# Mutating a minibinder against a Streptomyces peptidase

The target was a peptidase, or one domain of it, from an unclassified Streptomyces.

Target sequence: MGEMQMSRYPVAPGCELNVRSGPGTGYAVVDVLPQGATVPVNCQTPGTTVSGPYGTSNIWDNIGNGRFVSDAYVKTGSDGYVAARCG

Starting binder sequence: ESESARYMRRFERYQRRFFADLEEGRSYPASRVRFAERTLRMLEAGAHLMEDDDERESHGNFLRAVRRYLREARREAAQ

Here is the predicted structure of the unmutated complex.
């Protein structure tokens, strides 16, 4: 059985997660992901620092269509970048 | 030494432990419930130490997650 080549990662359990129009809490919230969500990580970029379940991080994950979430809430299994830098 | 910086280190430690427990699965043993209750008291007492909107958002997210866990624990106990 073949695997999808797309990397998707779970959001921390018990959390709803803001989706923003840019890499920071100063950007507009454009959606909210429910508990149990998974996200693709298309690229990653530095932005504002967030203290979340998986640590304190300035990494923001682009999840498609100009949408960003803080990596501090995404279980990538890594403290660093797991995808290419954005832009 | 900044009181806010000391609190944020404690916040980070409690957050990591709380969510590591949730990662192990949905359960409500007395020891986890007691830790969640202690965490709630810490968060309520420390709210005034948040210094910017990023910290306030992180603080609010953790507080909501702890409150949700405790509501679920009470629901499970009530059957």
């Amino acid at each position: 059985m073949g695997e999808m080549q797309m990397s998707r990662y779970p959001v921390a359990p018990g959390c709803e997660l803001n989706v923003r129009s840019g890499p920071g809490t100063g950007y507009a919230v454009v959606d909210v992901l429910p508990q149990g969500a998974t996200v693709p990580v298309n690229c990653q970029t530095p932005g504002t620092t967030v203290s979340g379940p998986y640590g304190t991080s300035n990494i923001w994950d682009n999840i498609g269509n100009g949408r960003f979430v803080s990596d501090a809430y995404v279980k990538t299994g890594s403290d660093g970048y797991v995808a290419a830098r954005c832009g | 030494e900044s009181e806010s910086a000391r609190y944020m280190r404690r916040f980070e430690r409690y957050q990591r432990r709380f969510f590591a427990d949730l990662e192990e699965g949905r359960s409500y043993p007395a020891s986890r419930v007691r830790f969640a209750e202690r965490t709630l008291r810490m968060l309520e007492a420390g709210a005034h130490l948040m210094e910017d909107d990023d910290e306030r958002e992180s603080h609010g997210n953790f507080l909501r997650a702890v409150r949700r866990y405790l509501r679920e624990a009470r629901r499970e106990a009530a059957q």

All structures and outcomes here were computed with a structural model and remain unverified by measurement.

1. The first candidate combined Q15H, F19M and E57N. Binder Q15 had hydrogen-bonded to the backbone of target S51 and G52, F19 had rested against target P13, C15 and P53, and E57 had bonded to target N18 and R20. Carrying these mutations, the binder was predicted to attach far less firmly than the starting design, which remained the incumbent. No reliable pose emerged. Losing the salt bridge to R20 may have mattered, but the mutations could not be separated.

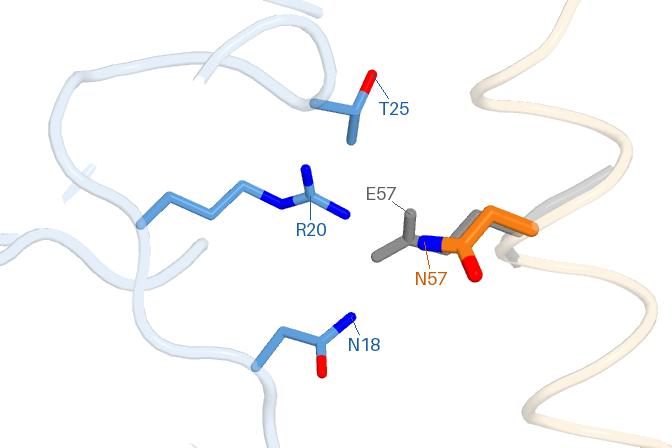
E57N overlaid on the incumbent's pose near target N18, R20 and T25, with the old side chain gray, the new one orange and target residues blue. Each close-up shows one of several predicted models, with close polar atoms joined by dashes; the discussion ignores those that don't recur across predictions.

2. S58T altered a helix 3 serine that hydrogen-bonded to the backbone of target S51. Predicted affinity stood below the incumbent's. Threonine touched S51 without forming that bond, and binder R68 lost its bond to target Q35. The extra methyl group probably hindered placement of the hydroxyl.

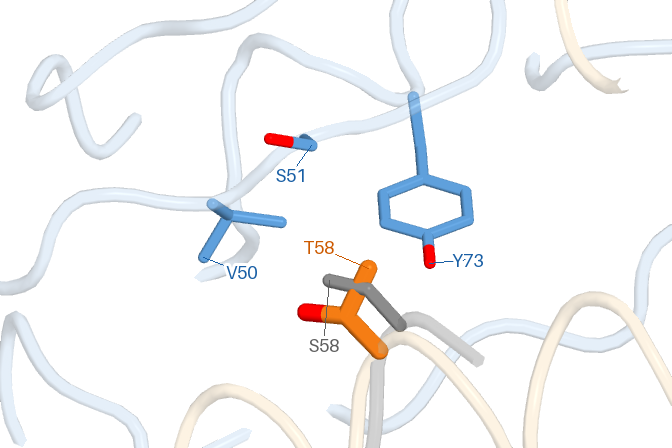
S58T with target V50, S51 and Y73.

3. The binder was altered by F11H, E12Y and S58K, all facing target S51: F11 had grazed it, while E12 and S58 had hydrogen-bonded to it. The modelled grip was greatly loosened, with no dependable placement on the target. Larger side chains at 12 and 58 may together have crowded this loop.

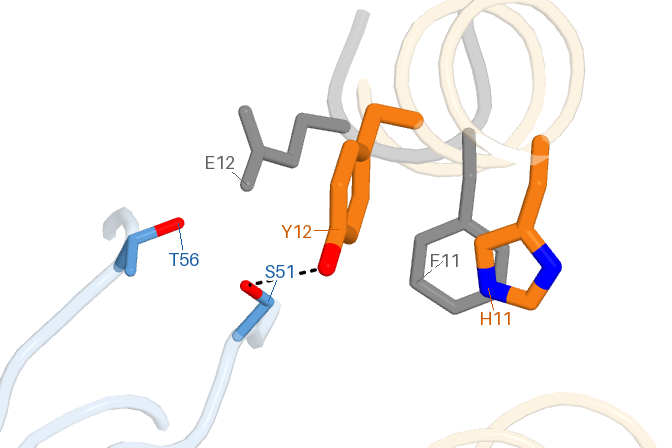
E12Y and F11H with target S51 and T56.

4. Next came E23L, E57L and A65K. The binder's glutamates had formed salt bridges with target K75 and R20, respectively, and A65 had brushed target G14. Together, the mutations severely impaired predicted binding, and the pose became uncertain. Leucine cannot pair with a positive charge, a plausible but unisolated cause.

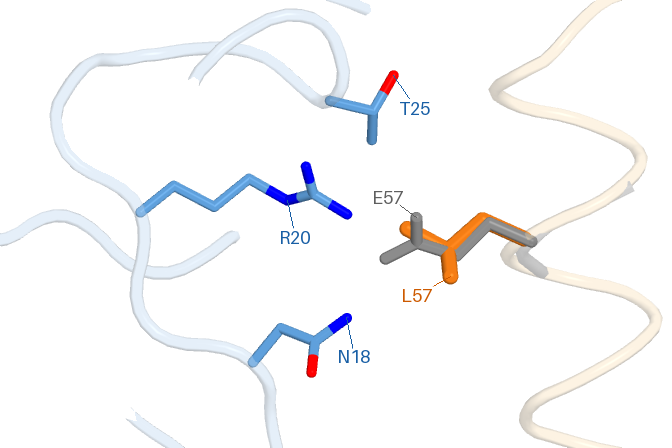
E57L overlaid on the incumbent's pose near target N18, R20 and T25.

5. This candidate carried E24K, D52R and S58P. Of the old residues, only S58 had steady contact, through its bond to the target S51 backbone. As a result of the three, predicted affinity was gained, and the candidate became the incumbent. P58 lay against target V50 and binder D54 gained contact with target T48, while R68 lost its bond to target Q35. Neither K24 nor R52 engaged the target steadily, and the contacts did not reveal which mutation helped.

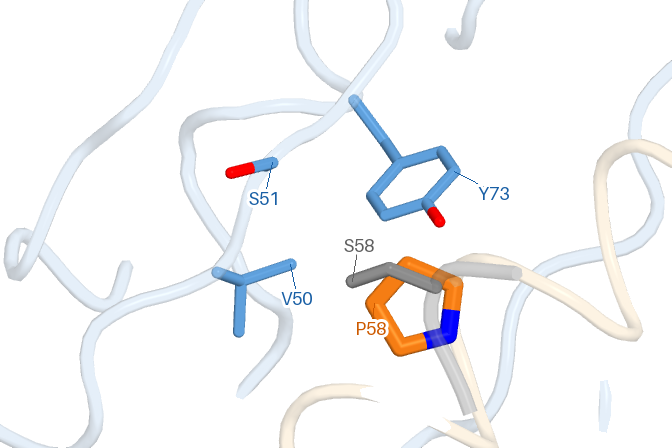
S58P with target V50, S51 and Y73.

6. Q15M replaced the helix 1 glutamine that hydrogen-bonded to the backbone of target S51 and G52. With methionine, the binder was expected to attach less firmly. The new side chain still fitted against target S51, G52 and P53, but could not replace the amide's hydrogen bonds. Filling the space was apparently insufficient beside exposed backbone.

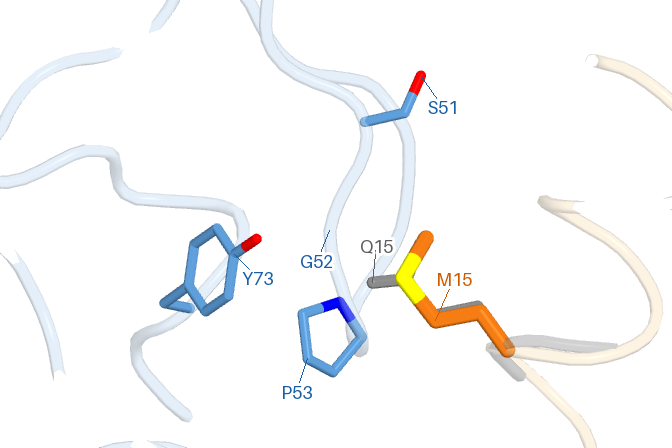
Q15M with target S51, G52, P53 and Y73.

7. F19W, P58I and N61T changed the binder residues lying against the target's P13/C15/P53 patch, V50 and Y73, respectively. Computed affinity fell far below the incumbent's, and no convincing pose was found. Tryptophan may have been too large, or the two β-branched residues may have suited helix 3 poorly.

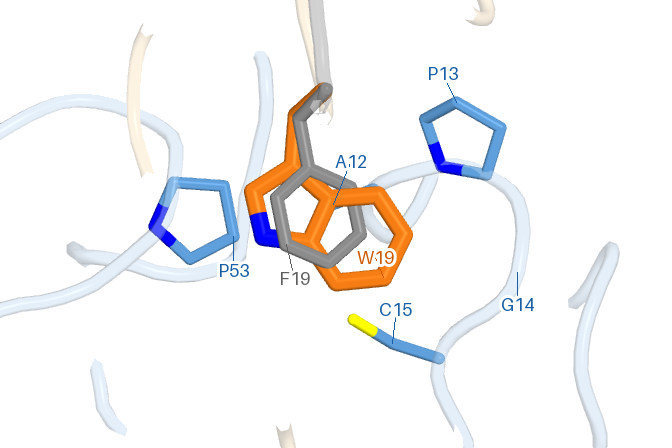
F19W overlaid on the incumbent's pose near target A12, P13, G14, C15 and P53.

8. E12D and D54A shortened two acidic side chains. Binder E12 had hydrogen-bonded to target S51 and T56, and D54 had leaned on target T25 and T48. The predicted grip tightened, making this the new incumbent. D12 only skimmed target S51, G52 and T56, and A54 only skimmed T25, T48 and T49. Removing a charge from beside those threonines may have lowered the cost of shedding water, although neither mutation was tested alone.

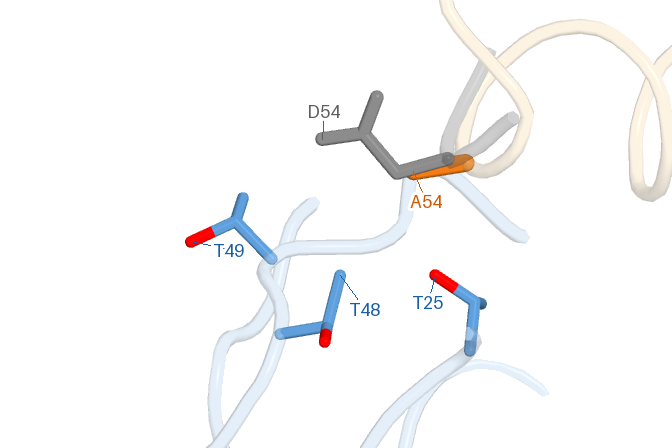
D54A with target T25, T48 and T49.

9. R52F and N61Y introduced aromatic rings. Binder R52, in a loop, had no lasting contact, whereas N61 had hydrogen-bonded to target Y73. The pair sharply impaired modelled binding and left no trustworthy pose. Tyrosine may not have fitted where the compact asparagine sat, though R52F could also have contributed.

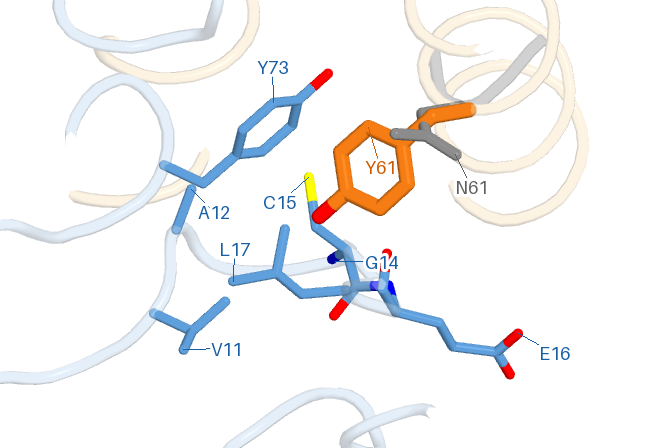
N61Y overlaid on the incumbent's pose near target residues including G14, C15, E16 and Y73.

10. Q15F and F19E changed neighboring turns of helix 1, where Q15 had bonded to the target's S51–G52 backbone and F19 had covered target P13, C15 and P53. Much predicted affinity was lost, and the binder could not be placed reliably. The pair probably mismatched both sites, offering a nonpolar ring to polar backbone and a charge to a hydrophobic patch.

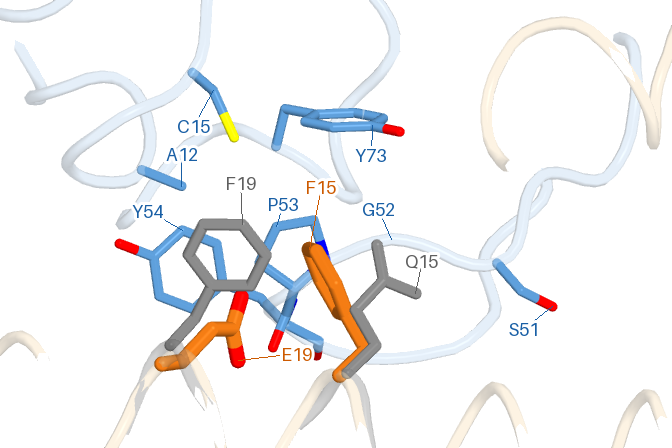
F19E and Q15F overlaid on the incumbent's pose near target residues including C15, S51, G52 and P53.

11. P58S replaced a proline that by now only brushed target V50, S51 and Y73. Carrying serine, the binder was predicted to attach more firmly, and it became the incumbent. The bond from position 58 to the target S51 backbone returned. Binder D12 also bonded to S51 and R52 to the target T49 backbone, though R68 lost a salt bridge with target E16. Serine's small hydroxyl group seemed to suit this site, so candidate 5 may have improved despite its proline.

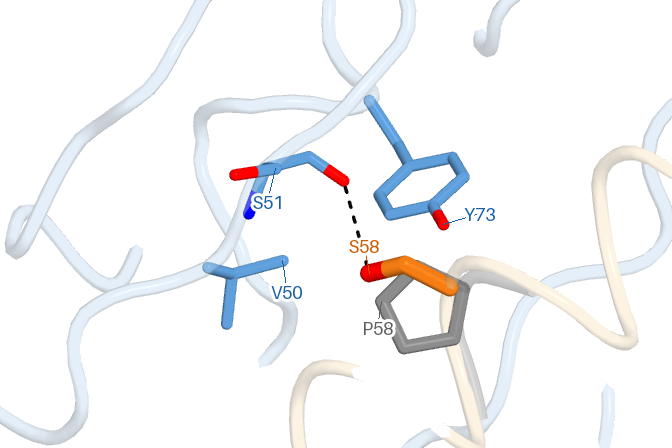
P58S with target V50, S51 and Y73.

12. E57Y removed the glutamate that hydrogen-bonded to target N18 and formed a salt bridge with target R20. Predicted affinity stood far below the incumbent's. The ring lay against target N18, T25 and V50 but made neither polar interaction. Binder E23 also stopped leaning on target K75, and R52 lost its bond to target T49. New surface contact apparently could not replace the charge pair.

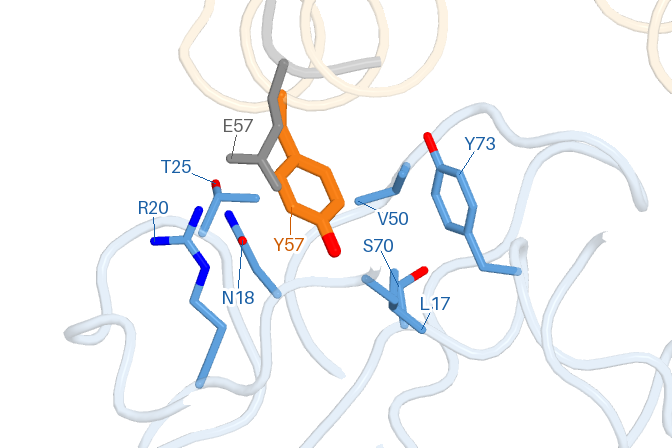
E57Y with target residues including N18, R20, T25 and V50.

13. The binder was altered by F19Y and R68W. F19 had sat on target P13, C15 and P53, and R68 had hydrogen-bonded to the target G14 backbone. The computed grip loosened greatly. Y19 kept the patch and reached target A12, but W68 found no stable partner, and binder D12 and R52 lost their bonds to target S51 and T49. Either a hydroxyl on a nonpolar patch or the missing arginine could have been responsible.

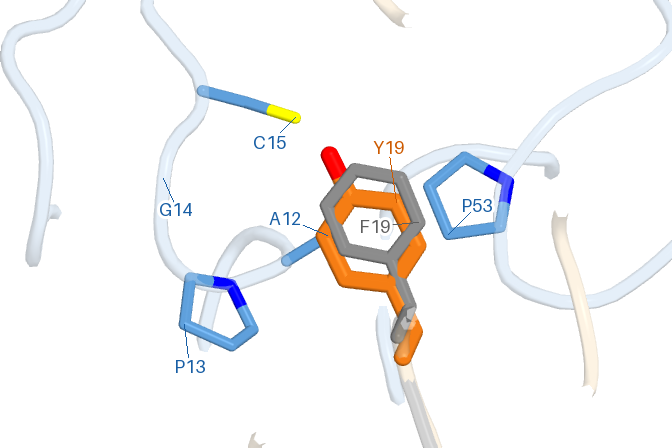
F19Y with target A12, P13, G14, C15 and P53.

14. F11Y and E23G both lay in helix 1. F11 had grazed target S51, while E23 had touched target P13, hydrogen-bonded to Y54 and paired with K75. The mutations badly impaired predicted binding, leaving no credible pose. Glycine offers none of those side-chain interactions and destabilizes helices, making it the likelier, though unproven, cause.

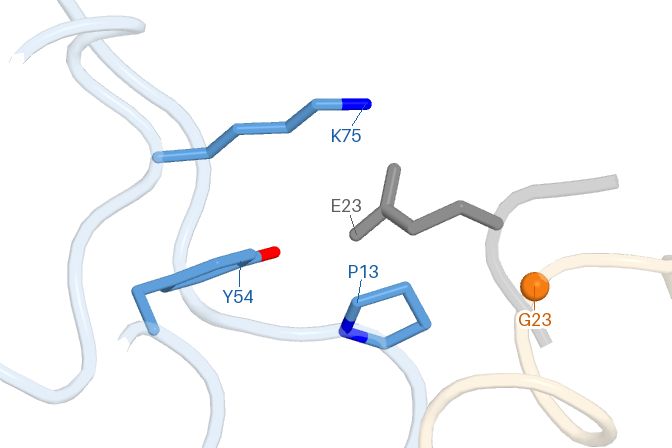
E23G with target P13, Y54 and K75.

15. R16E reversed the charge of a helix 1 residue that only brushed target P53. As a result, predicted affinity was lost. The new glutamate lightly touched target G52, P53 and G55, and these sparse contacts did not explain the decline.

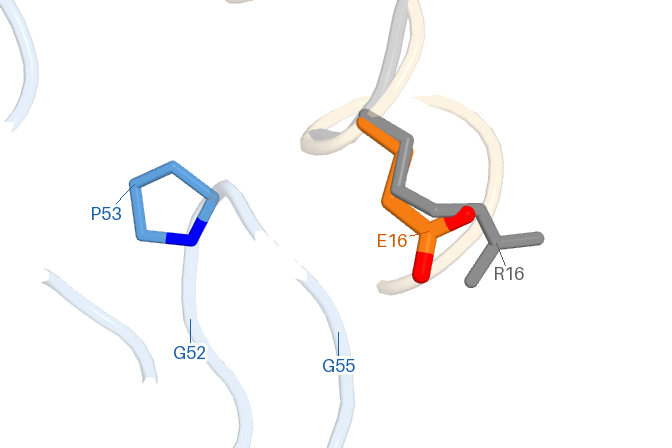
R16E with target G52, P53 and G55.

16. This candidate carried D12E and P29S. Binder D12 had hydrogen-bonded to target S51 and T56, and P29 lay in a loop without steady contact. The binder was predicted to attach with about equal firmness, so the incumbent stayed. E12 kept the same bonds, and binder R68 regained its salt bridge with target E16. Either acid seemed acceptable at 12, hinting that D54A had mattered more in candidate 8.

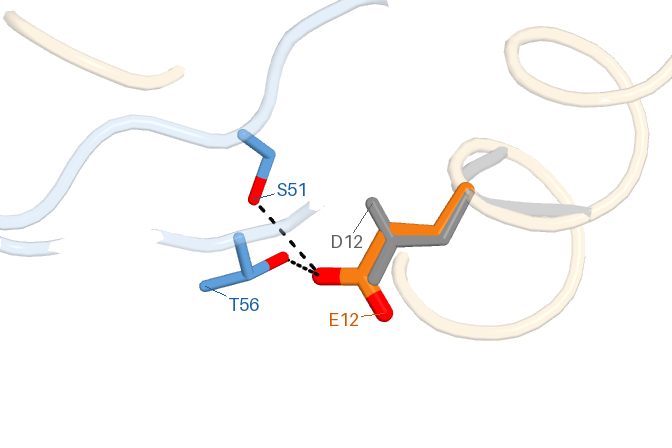
D12E with target S51 and T56.

17. N61L replaced the helix 3 asparagine that both touched and hydrogen-bonded to target Y73. Modelled affinity stood below the incumbent's. Leucine kept the contact without the bond, and binder D12 lost its bond to target S51. Since the two residues are similar in shape, the amide's polarity was probably what counted.

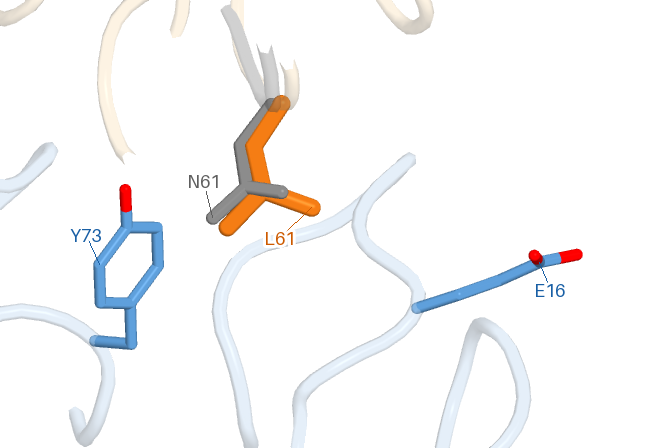
N61L with target E16 and Y73.

18. A54T enlarged a helix 3 alanine that skimmed target T25, T48 and T49. The predicted grip was greatly loosened. T54 hydrogen-bonded to the target T49 backbone and binder Q15 gained a bond to target S51, but binder R52 lost its own bond to T49. Threonine may have displaced the arginine or crowded a close approach, so new hydrogen bonds did not guarantee a benefit.

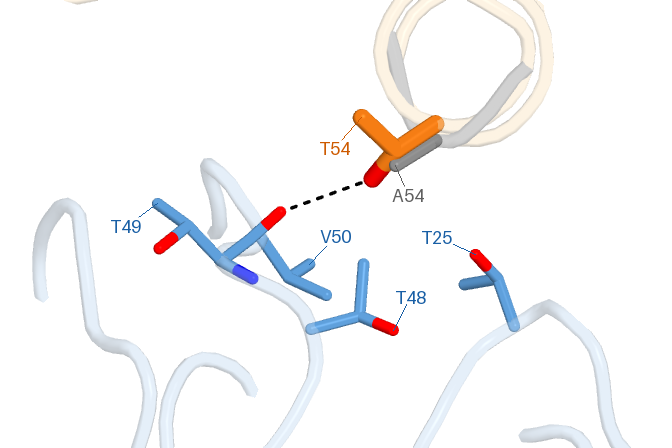
A54T with target T25, T48, T49 and V50.

19. L22N and R68Y replaced the binder residues that rested on target P13 and bonded to the target G14 backbone, respectively. Together they strongly impaired predicted binding. Neither new side chain held a steady contact, and binder E23 no longer leaned on target K75. Losing both hydrophobic cover and a backbone bond along this loop probably contributed, in unknown proportions.

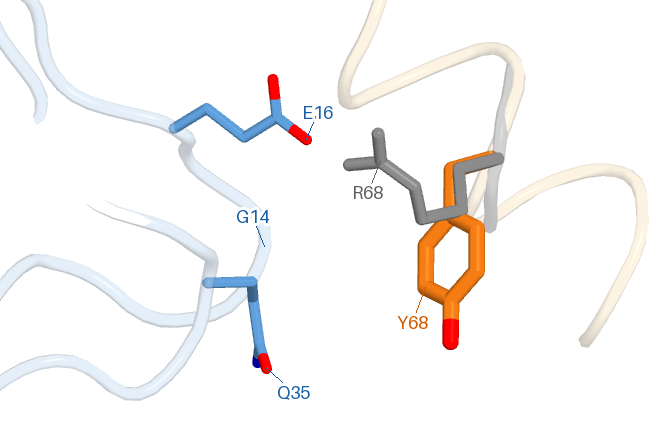
R68Y with target G14, E16 and Q35.

The best design overall was candidate 11, which differed from the start by E12D, E24K, D52R and D54A. Its interface was modelled with confidence, and its predicted binding was far better than the starting design's.

Final binder sequence: ESESARYMRRFDRYQRRFFADLEKGRSYPASRVRFAERTLRMLEAGAHLMERDAERESHGNFLRAVRRYLREARREAAQ

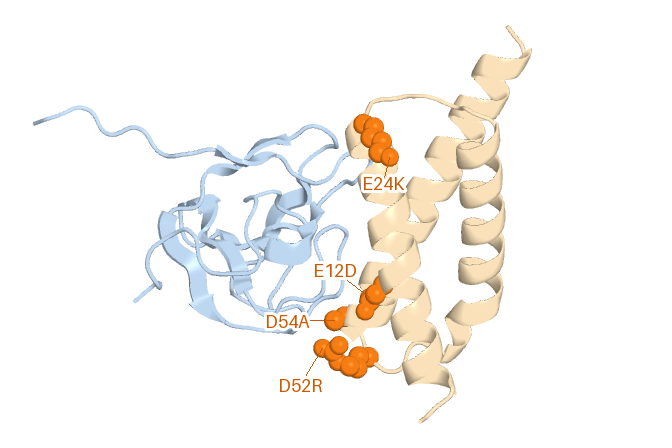
The final complex, with the target pale blue, the binder pale orange and side chains that differ from the start as orange spheres.

The predictions favored a binder that combined a small hydrophobic contact with well-placed polar groups. Single mutations gave the clearest evidence: glutamate at binder position 57 for target N18 and R20, glutamine at 15 and serine at 58 for the target's S51–G52 backbone, and asparagine at 61 for target Y73. Alanine was preferred to threonine at 54, and arginine to glutamate at 16.

With less certainty, because these positions changed only in combination, the predictions favored F19 and L22 over the nonpolar patch around target P13, E23 for target Y54 and K75, either acid at 12 for target S51 and T56, and arginines at 52 and 68 for the backbone of target T49 and G14. They disfavored trading polar partners for hydrophobic bulk, giving up the salt bridges at 23 and 57, and placing threonine at 54 or 58.